The target is a metal-binding protein. Its binding site is a mostly helical surface, with a stretch of hydrophobic side chains bordered by polar and charged ones.

Target sequence: MQKEELLHLHMLLVHIKKYYEGTTGEEVPTDQYNALHISPVHIHKNKISHKKAILTLGGEVVQHIRSHHNPYIGHPHDVRSEGVMTEH

The binder is a 64-residue minibinder with three helices.

Starting sequence: PSLLDQIAEVAEEIAKVPPEAAGELVEIVEVVVEDVKDGDVTPELAEKVIKVARKIIKKYLGNS

Predicted starting complex, target first:
């Protein structure tokens, strides 16, 4: 029951990534997710495995899309501070 | 009226959303990540994901 919901959420994230890549022509870098060797077709793997895959893929997809399609291209206050502290 | 069927329907509808929605698709991913990070995957998570996804689909496709 909960595992099946995790599998479908996992598939949803993969669909979002593939849709983004297909419509923009960009490749979303998912090196950490790929290294897990866990995908939605591995329905026999446990909930912990799919939870880890979701967290990893989701984080990489969010990072990429926000960097390339963020409608707030101004000055994000909190996320950006970590990248600025060293350049001065 | 399976939650699993609703998730699959949402996944298919997302493929039709125009590229302008790409930034809002991240909202769906964030809901999943945050709630999965908190521990349990529940029917409430699936309903929340479906609500967010349908909001985005309606916004960009004009469907009800």
């Amino acid at each position: 029951m909960q595992k099946e919901e995790l599998l479908h959420l996992h598939m949803l994230l993969v669909h979002i990534k593939k849709y983004y890549e297909g419509t923009t022509g960009e490749e979303v870098p998912t090196d950490q997710y790929n290294a897990l060797h866990i995908s939605p077709v591995h329905i026999h793997k446990n909930k912990i495995s799919h939870k880890k895959a979701i967290l990893t893929l989701g984080g990489e997809v969010v990072q990429h899309i926000r960097s390339h399609h963020n409608p707030y291209i101004g000055h994000p206050h909190d996320v950006r501070s970590e990248g600025v502290m060293t350049e001065h | 009226p399976s939650l699993l069927d609703q998730i699959a329907e949402v996944a298919e509808e997302i493929a039709k959303v125009p590229p302008e929605a790409a930034g809002e698709l991240v909202e769906i991913v964030e809901v999943v990540v945050e709630d999965v990070k908190d521990g349990d995957v529940t029917p409430e998570l699936a309903e929340k994901v479906i609500k967010v996804a349908r909001k985005i689909i309606k916004k960009y496709l004009g469907n009800s």

At the start, the binder's first helix lies against target His8, His15 and Ile16. Its second helix covers target Leu13, Ile16, Gly58 and Val62, and its third reaches target Leu9. Each design is made from, and compared with, the best one so far, called the template. All structures and outcomes here come from computation, and none has been measured in an experiment.

## Design 1: V33P

What does V33P do in the binder's second helix?

It is predicted to impair binding. Binder Val33 rests against target Gly58, whereas the proline variant cannot be placed reliably on the target. Proline lacks the backbone NH that a helix uses for hydrogen bonding, so it probably distorts this one.

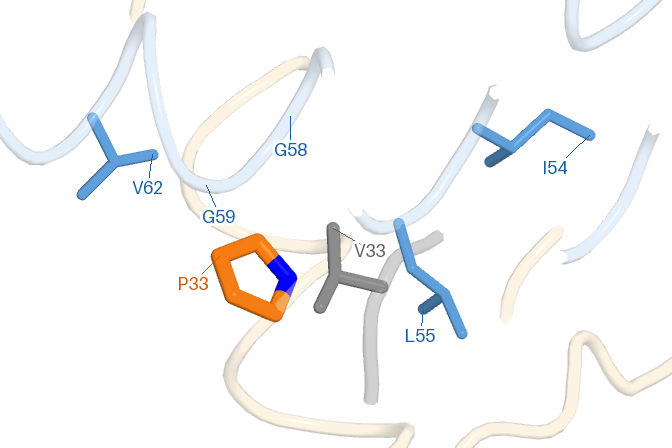
V33P, with the old side chain in gray, the new one in orange, and target residues including Leu55, Gly58 and Val62 in blue. Only one of the repeated predictions is pictured each time, with dashes for its possible hydrogen bonds; a bond that most other predictions lack is treated as absent in the text.

## Design 2: V17L

How does V17L, in the loop after the first helix, fare?

Predicted binding is much stronger, and this design becomes the template. Binder Val17 makes a backbone hydrogen bond to target Tyr19. Leucine keeps that bond and also packs against the tyrosine, probably because its longer side chain reaches the ring.

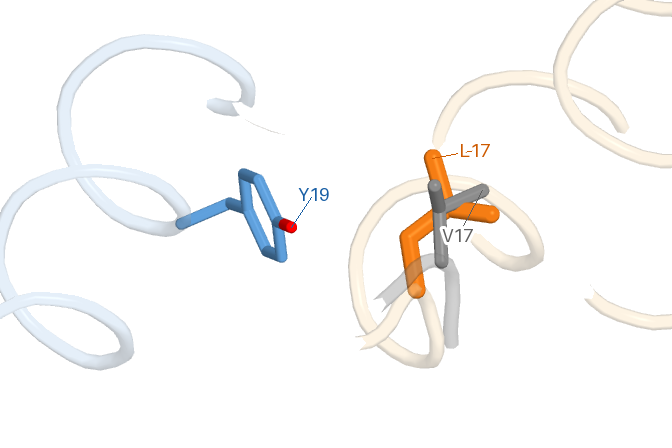
V17L beside target Tyr19.

## Design 3: I7K and P18L

What follows when I7K is paired with P18L?

The design is expected to be a much weaker binder. In the template, binder Ile7 lies against target His8, and binder Pro18 has a backbone hydrogen bond to target Tyr19. The variant finds no dependable binding position. Either the new charge or a reshaped loop could be responsible.

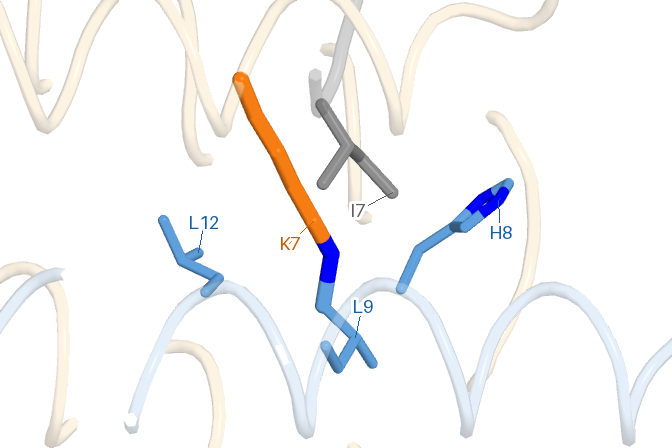
I7K near target His8, Leu9 and Leu12.

## Design 4: P19I and L25E

How does the second helix take P19I with L25E?

The modelled interface deteriorates sharply, leaving the binder's placement uncertain. Binder Pro19 normally touches target Thr23, and binder Leu25 sits against target Ile16 and Tyr19. Burying a carboxylate in that hydrophobic patch is likely to be costly, although neither edit is tested alone.

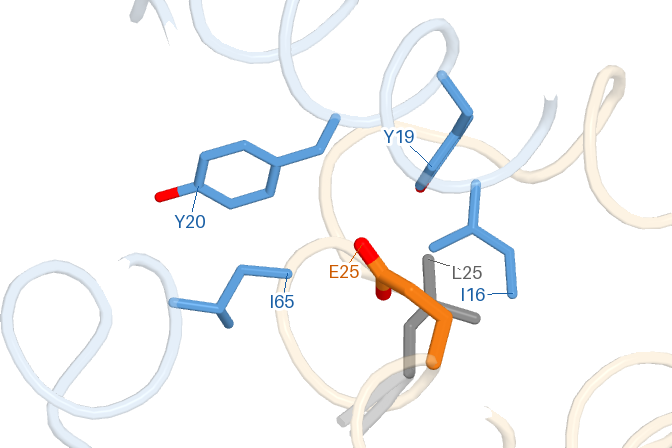
L25E among target Ile16, Tyr19, Tyr20 and Ile65.

## Design 5: V41A

What is the effect of V41A, in the loop before the third helix?

Predicted binding is about the same, and the template stays. Alanine touches target Leu6 as valine does, suggesting that a small side chain is enough here.

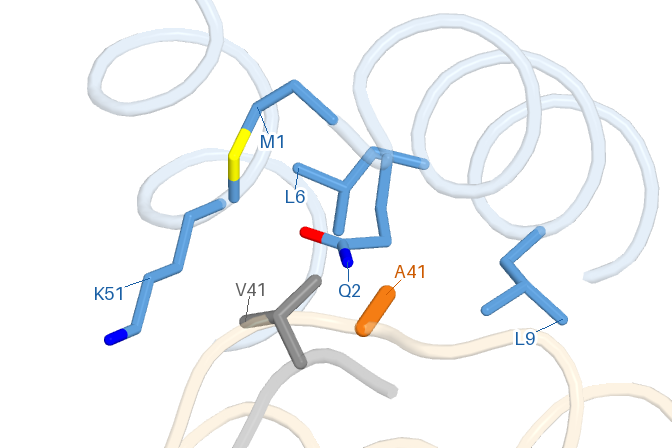
V41A with target Gln2, Leu6, Leu9 and Lys51.

## Design 6: P18F

What happens with P18F, in the first loop?

This edit is expected to hurt badly. Binder Pro18 hydrogen-bonds to target Tyr19 through its backbone, and with phenylalanine no convincing complex emerges. Proline's rigid ring may hold the loop in shape, which would also fit the result of design 3.

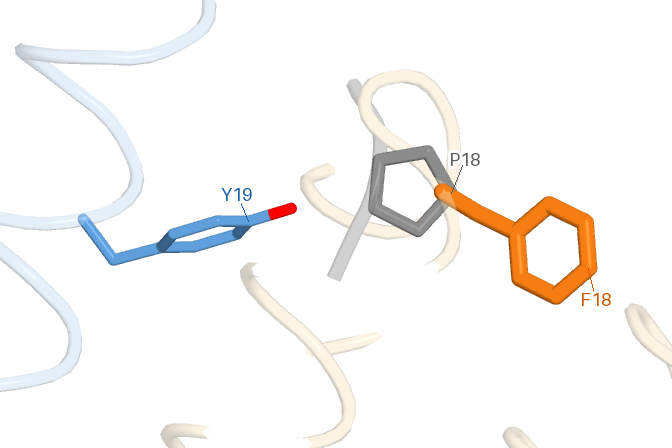
P18F next to target Tyr19.

## Design 7: A21S and E30M

Where do A21S and E30M leave the binder?

Predicted binding is weaker. Binder residue 21 only grazes target Tyr19, whether alanine or serine. Methionine keeps binder Glu30's packing against target Val62 but loses its salt bridge to target Arg66. That loss is the likelier cause, though the serine could contribute.

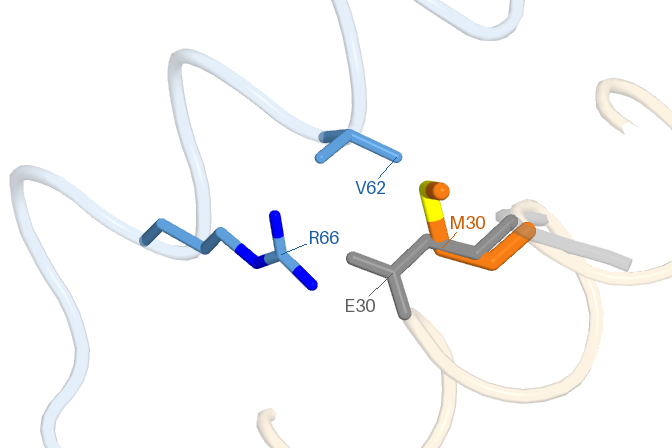
E30M facing target Val62 and Arg66.

## Design 8: A22S and A46I

What comes of combining A22S with A46I?

The pair is expected to make little difference and is not kept. Binder Ser22 preserves alanine's contact with target Tyr20. In the third helix, binder Ile46 newly reaches target Glu5 and Leu9, and binder Val41 also meets that leucine. The contacts do not explain why this extra packing brings no gain.

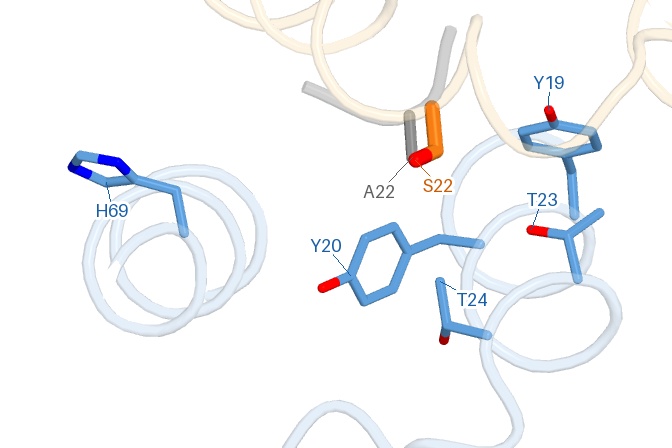
A22S near target Tyr19, Tyr20 and Thr23.

## Design 9: A15D

How does A15D, near the end of the first helix, affect the interface?

It is predicted to improve binding and joins V17L in the template. Binder Ala15 only brushes target Tyr19, while aspartate forms a hydrogen bond with target His15. Giving that histidine a polar partner plausibly accounts for the gain.

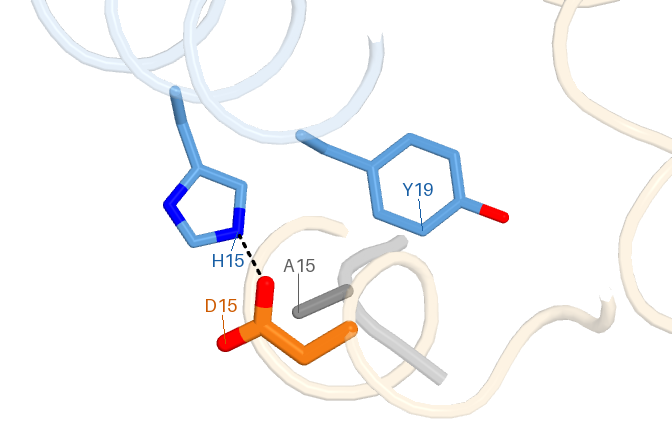
A15D alongside target His15 and Tyr19.

## Design 10: V29R

What does V29R do in the middle of the second helix?

Predicted binding is far weaker, with no trustworthy bound arrangement. Binder Val29 nestles among target Leu13, Ile16, Gly58, Val61 and Val62. This nonpolar pocket probably cannot compensate for taking arginine's charge out of water.

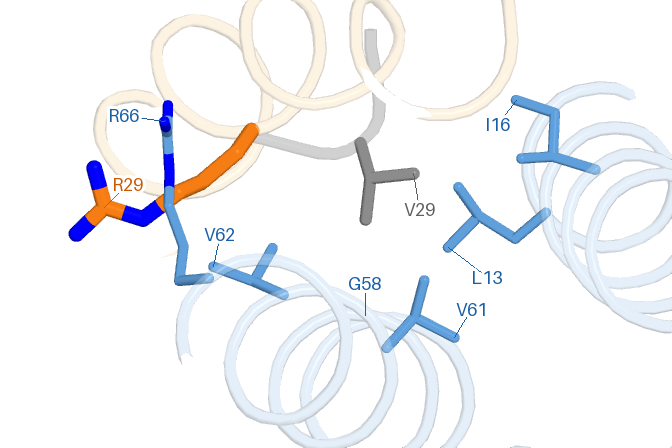
V29R laid onto the earlier design's pose, with target Leu13, Ile16, Gly58, Val61 and Val62.

## Design 11: V33I

How does V33I compare with the template?

The modelled interface is about as good, so the template stands. Isoleucine rests on target Gly58 just as valine does, while binder Val29 loses touch with target Val61. The added carbon finds no new partner.

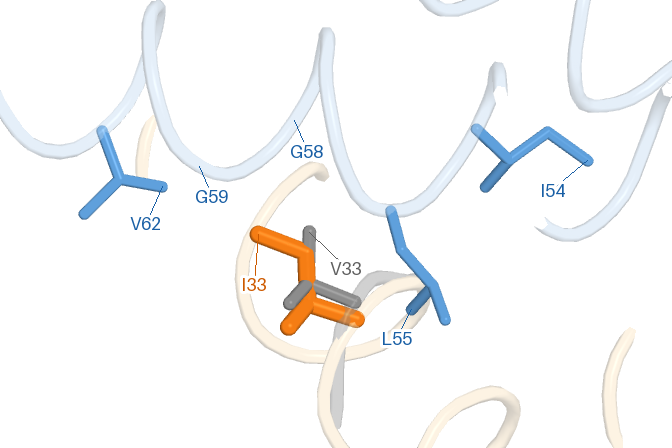
V33I opposite target Leu55, Gly58 and Gly59.

## Design 12: I7F and A22I

What results from the larger side chains of I7F and A22I?

Predicted binding hardly changes, and neither edit is retained. Binder Phe7 adds target Leu9 to isoleucine's contacts with His8 and Leu12, and binder Ile22 stays against target Tyr20. Binder Leu3 and Ala46 also pick up target Glu5. There appears to be room for the bulk, but no net reward.

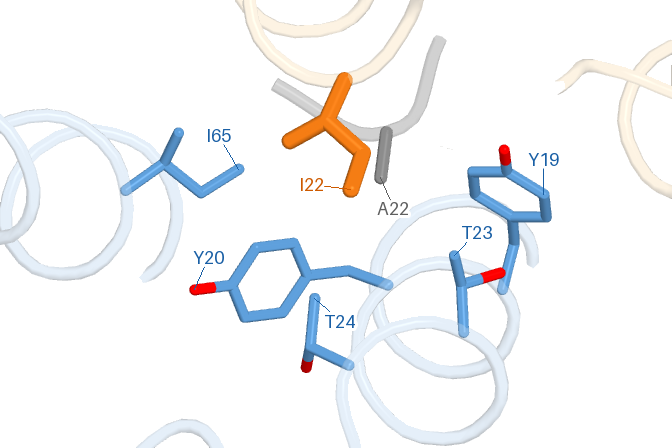
A22I with target Tyr19, Tyr20, Thr23 and Ile65.

## Design 13: A11Q

What does A11Q do in the first helix?

It is expected neither to help nor to hurt, and the template keeps alanine. Glutamine preserves the packing and backbone hydrogen bond with target His15 and also touches target Leu12. The cost of ordering a flexible side chain may offset that addition.

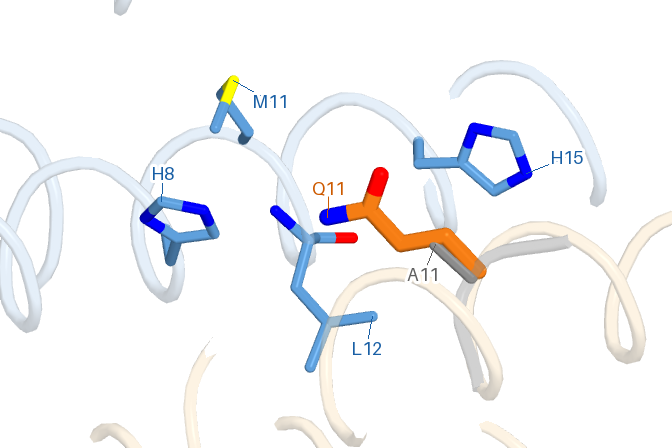
A11Q near target His8, Met11, Leu12 and His15.

## Design 14: V36L and A46L

How do V36L and A46L fare together?

The design is expected to be a stronger binder, and both edits enter the template. Binder Leu36 keeps valine's contacts with target Lys51, Ile54 and Leu55, adding packing against target Leu6 and a backbone hydrogen bond to Lys51. Binder Leu46 lies against target Glu5 and Leu9, where alanine scarcely reaches Glu5, and binder Val41 gains target Gln2. The leucines seem to fill out this end of the interface, but their shares cannot be separated.

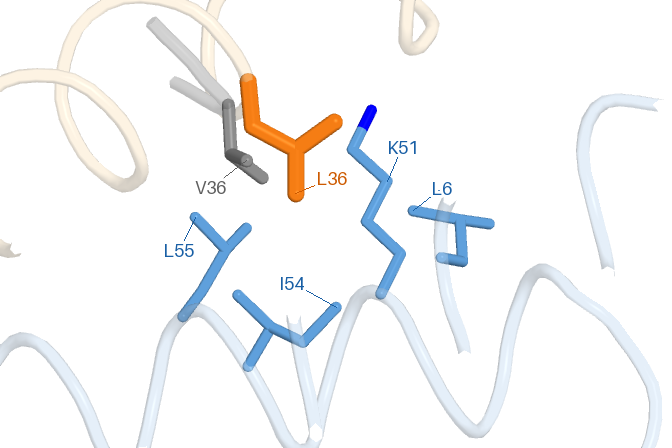
V36L among target Leu6, Lys51, Ile54 and Leu55.

## Design 15: L4P and E12A

What happens when the first helix carries L4P and E12A?

Predicted binding stays level, and the template is unchanged. Binder Pro4 keeps leucine's contacts with target Glu4 and His8 but not Glu5, and binder Val32 loses target Leu9. Binder residue 12 has no lasting contact in either form. Proline may be tolerated because it falls in the helix's first turn.

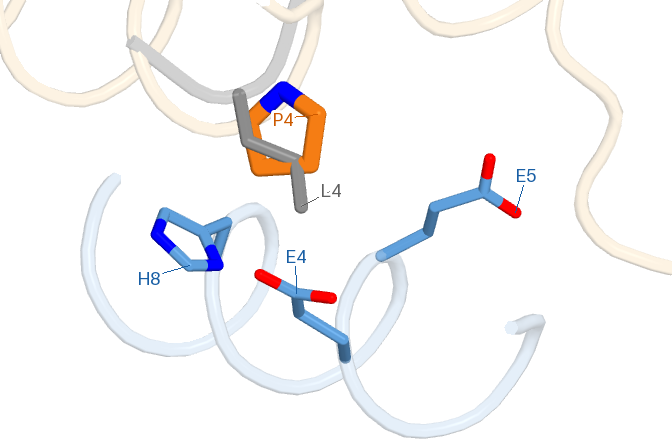
L4P beside target Glu4, Glu5 and His8.

## Design 16: V33N

What is the effect of the polar edit V33N?

The design is expected to bind about as well as the template and does not replace it. Asparagine keeps the contact with target Gly58, and it also touches target Leu55 and hydrogen-bonds to its backbone. Binder Val29 loses target Val61. This tolerance suggests that proline's problem here lies in the backbone.

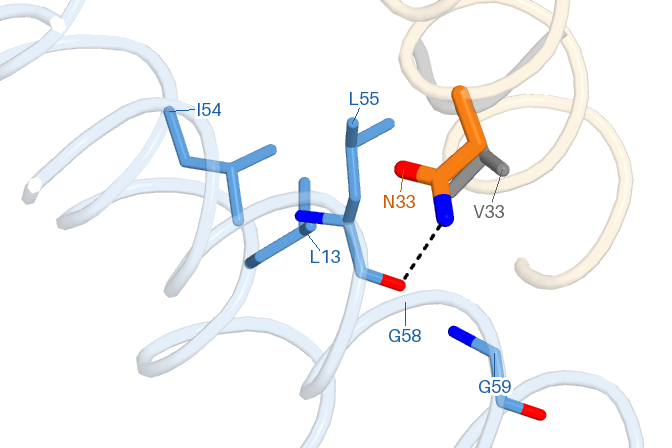
V33N facing target Ile54, Leu55 and Gly58.

## Design 17: L17Y

How does the first loop respond to L17Y?

The modelled interface deteriorates. Tyrosine retains leucine's packing and backbone hydrogen bond with target Tyr19, but binder Ile7, Ala11 and Val29 lose their packing against target Leu12, His15 and Val61, respectively. The larger ring may nudge the binder out of its close fit.

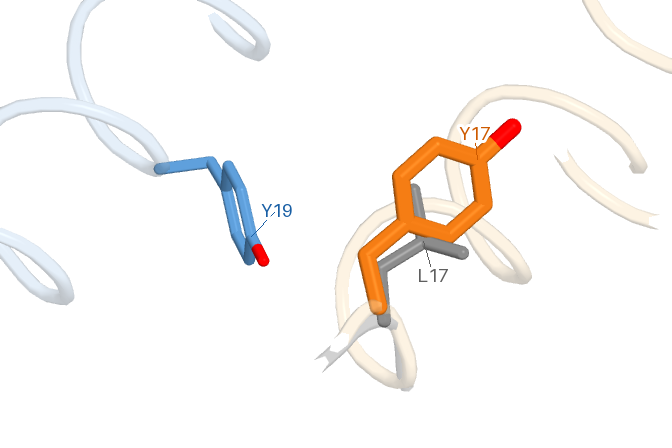
L17Y next to target Tyr19.

## Design 18: D15S

What follows from removing a charge with D15S?

Predicted binding is essentially unchanged, and the template keeps aspartate. Serine also hydrogen-bonds to target His15, which suggests that the bond matters more than the negative charge.

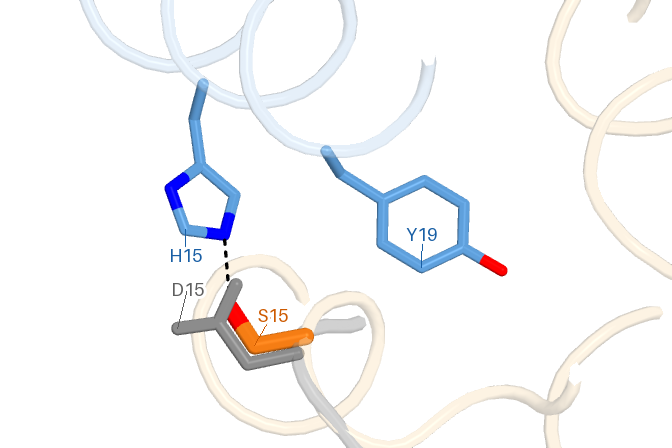
D15S with target His15 and Tyr19.

## Design 19: V29Y

What does V29Y do in the nonpolar pocket?

It is predicted to leave binding much as it is and is not adopted. Tyrosine keeps valine's packing against target Leu13, Ile16, Gly58 and Val61, loses Val62, and hydrogen-bonds to the backbone of target Leu13 and Lys17. Binder Pro19, Val26 and Val32 lose target Thr23, Arg66 and Leu9, respectively, so gains and losses may cancel. Since a large ring fits, arginine's difficulty here is more likely charge than size.

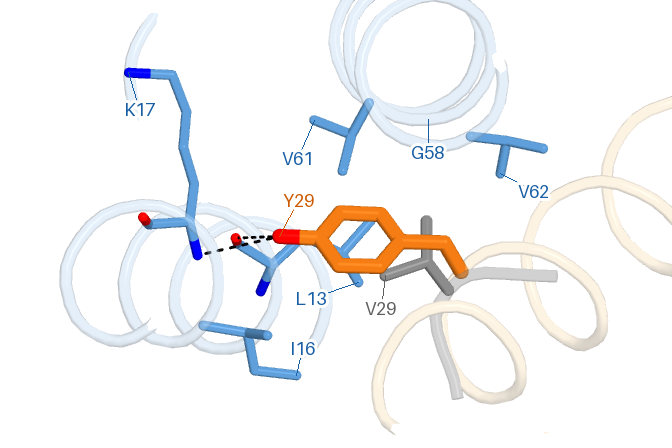
V29Y among target Leu13, Ile16, Lys17, Gly58, Val61 and Val62.

## The best design and what the predictions favor

Design 14 is the best overall. It carries A15D, V17L, V36L and A46L, its interface is modelled with confidence, and its predicted binding is much stronger than that of the start.

Final sequence: PSLLDQIAEVAEEIDKLPPEAAGELVEIVEVVVEDLKDGDVTPELLEKVIKVARKIIKKYLGNS

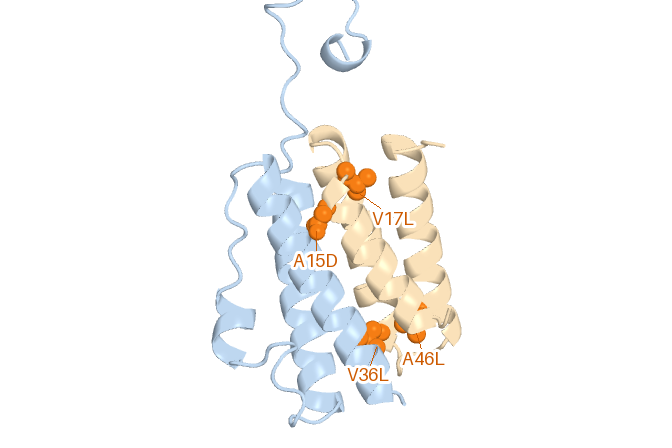
The whole final complex, with the target in pale blue, the binder in pale orange and the side chains that differ from the start as orange spheres.

The predictions favor a largely hydrophobic second helix, with binder Leu25, Val26, Ile28, Val29 and Val32 covering the surface around target Leu13, Ile16 and Val62. At one end, they prefer leucine to valine or tyrosine at binder position 17, against target Tyr19, with Pro18 kept beside it. At the other, they favor leucines at binder positions 36 and 46 as a pair, reaching target Leu6 and Leu9.

Among the polar contacts, they favor aspartate or serine at binder position 15 for target His15, and probably binder Glu30 for target Arg66. Binder positions 11, 33 and 41 allow some variation, and extra contacts alone do not guarantee stronger predicted binding.

The predictions argue against arginine at binder position 29, proline at position 33 and a bulky replacement for Pro18. Charges at binder positions 7 and 25 are also suspect, although each is seen only alongside another edit.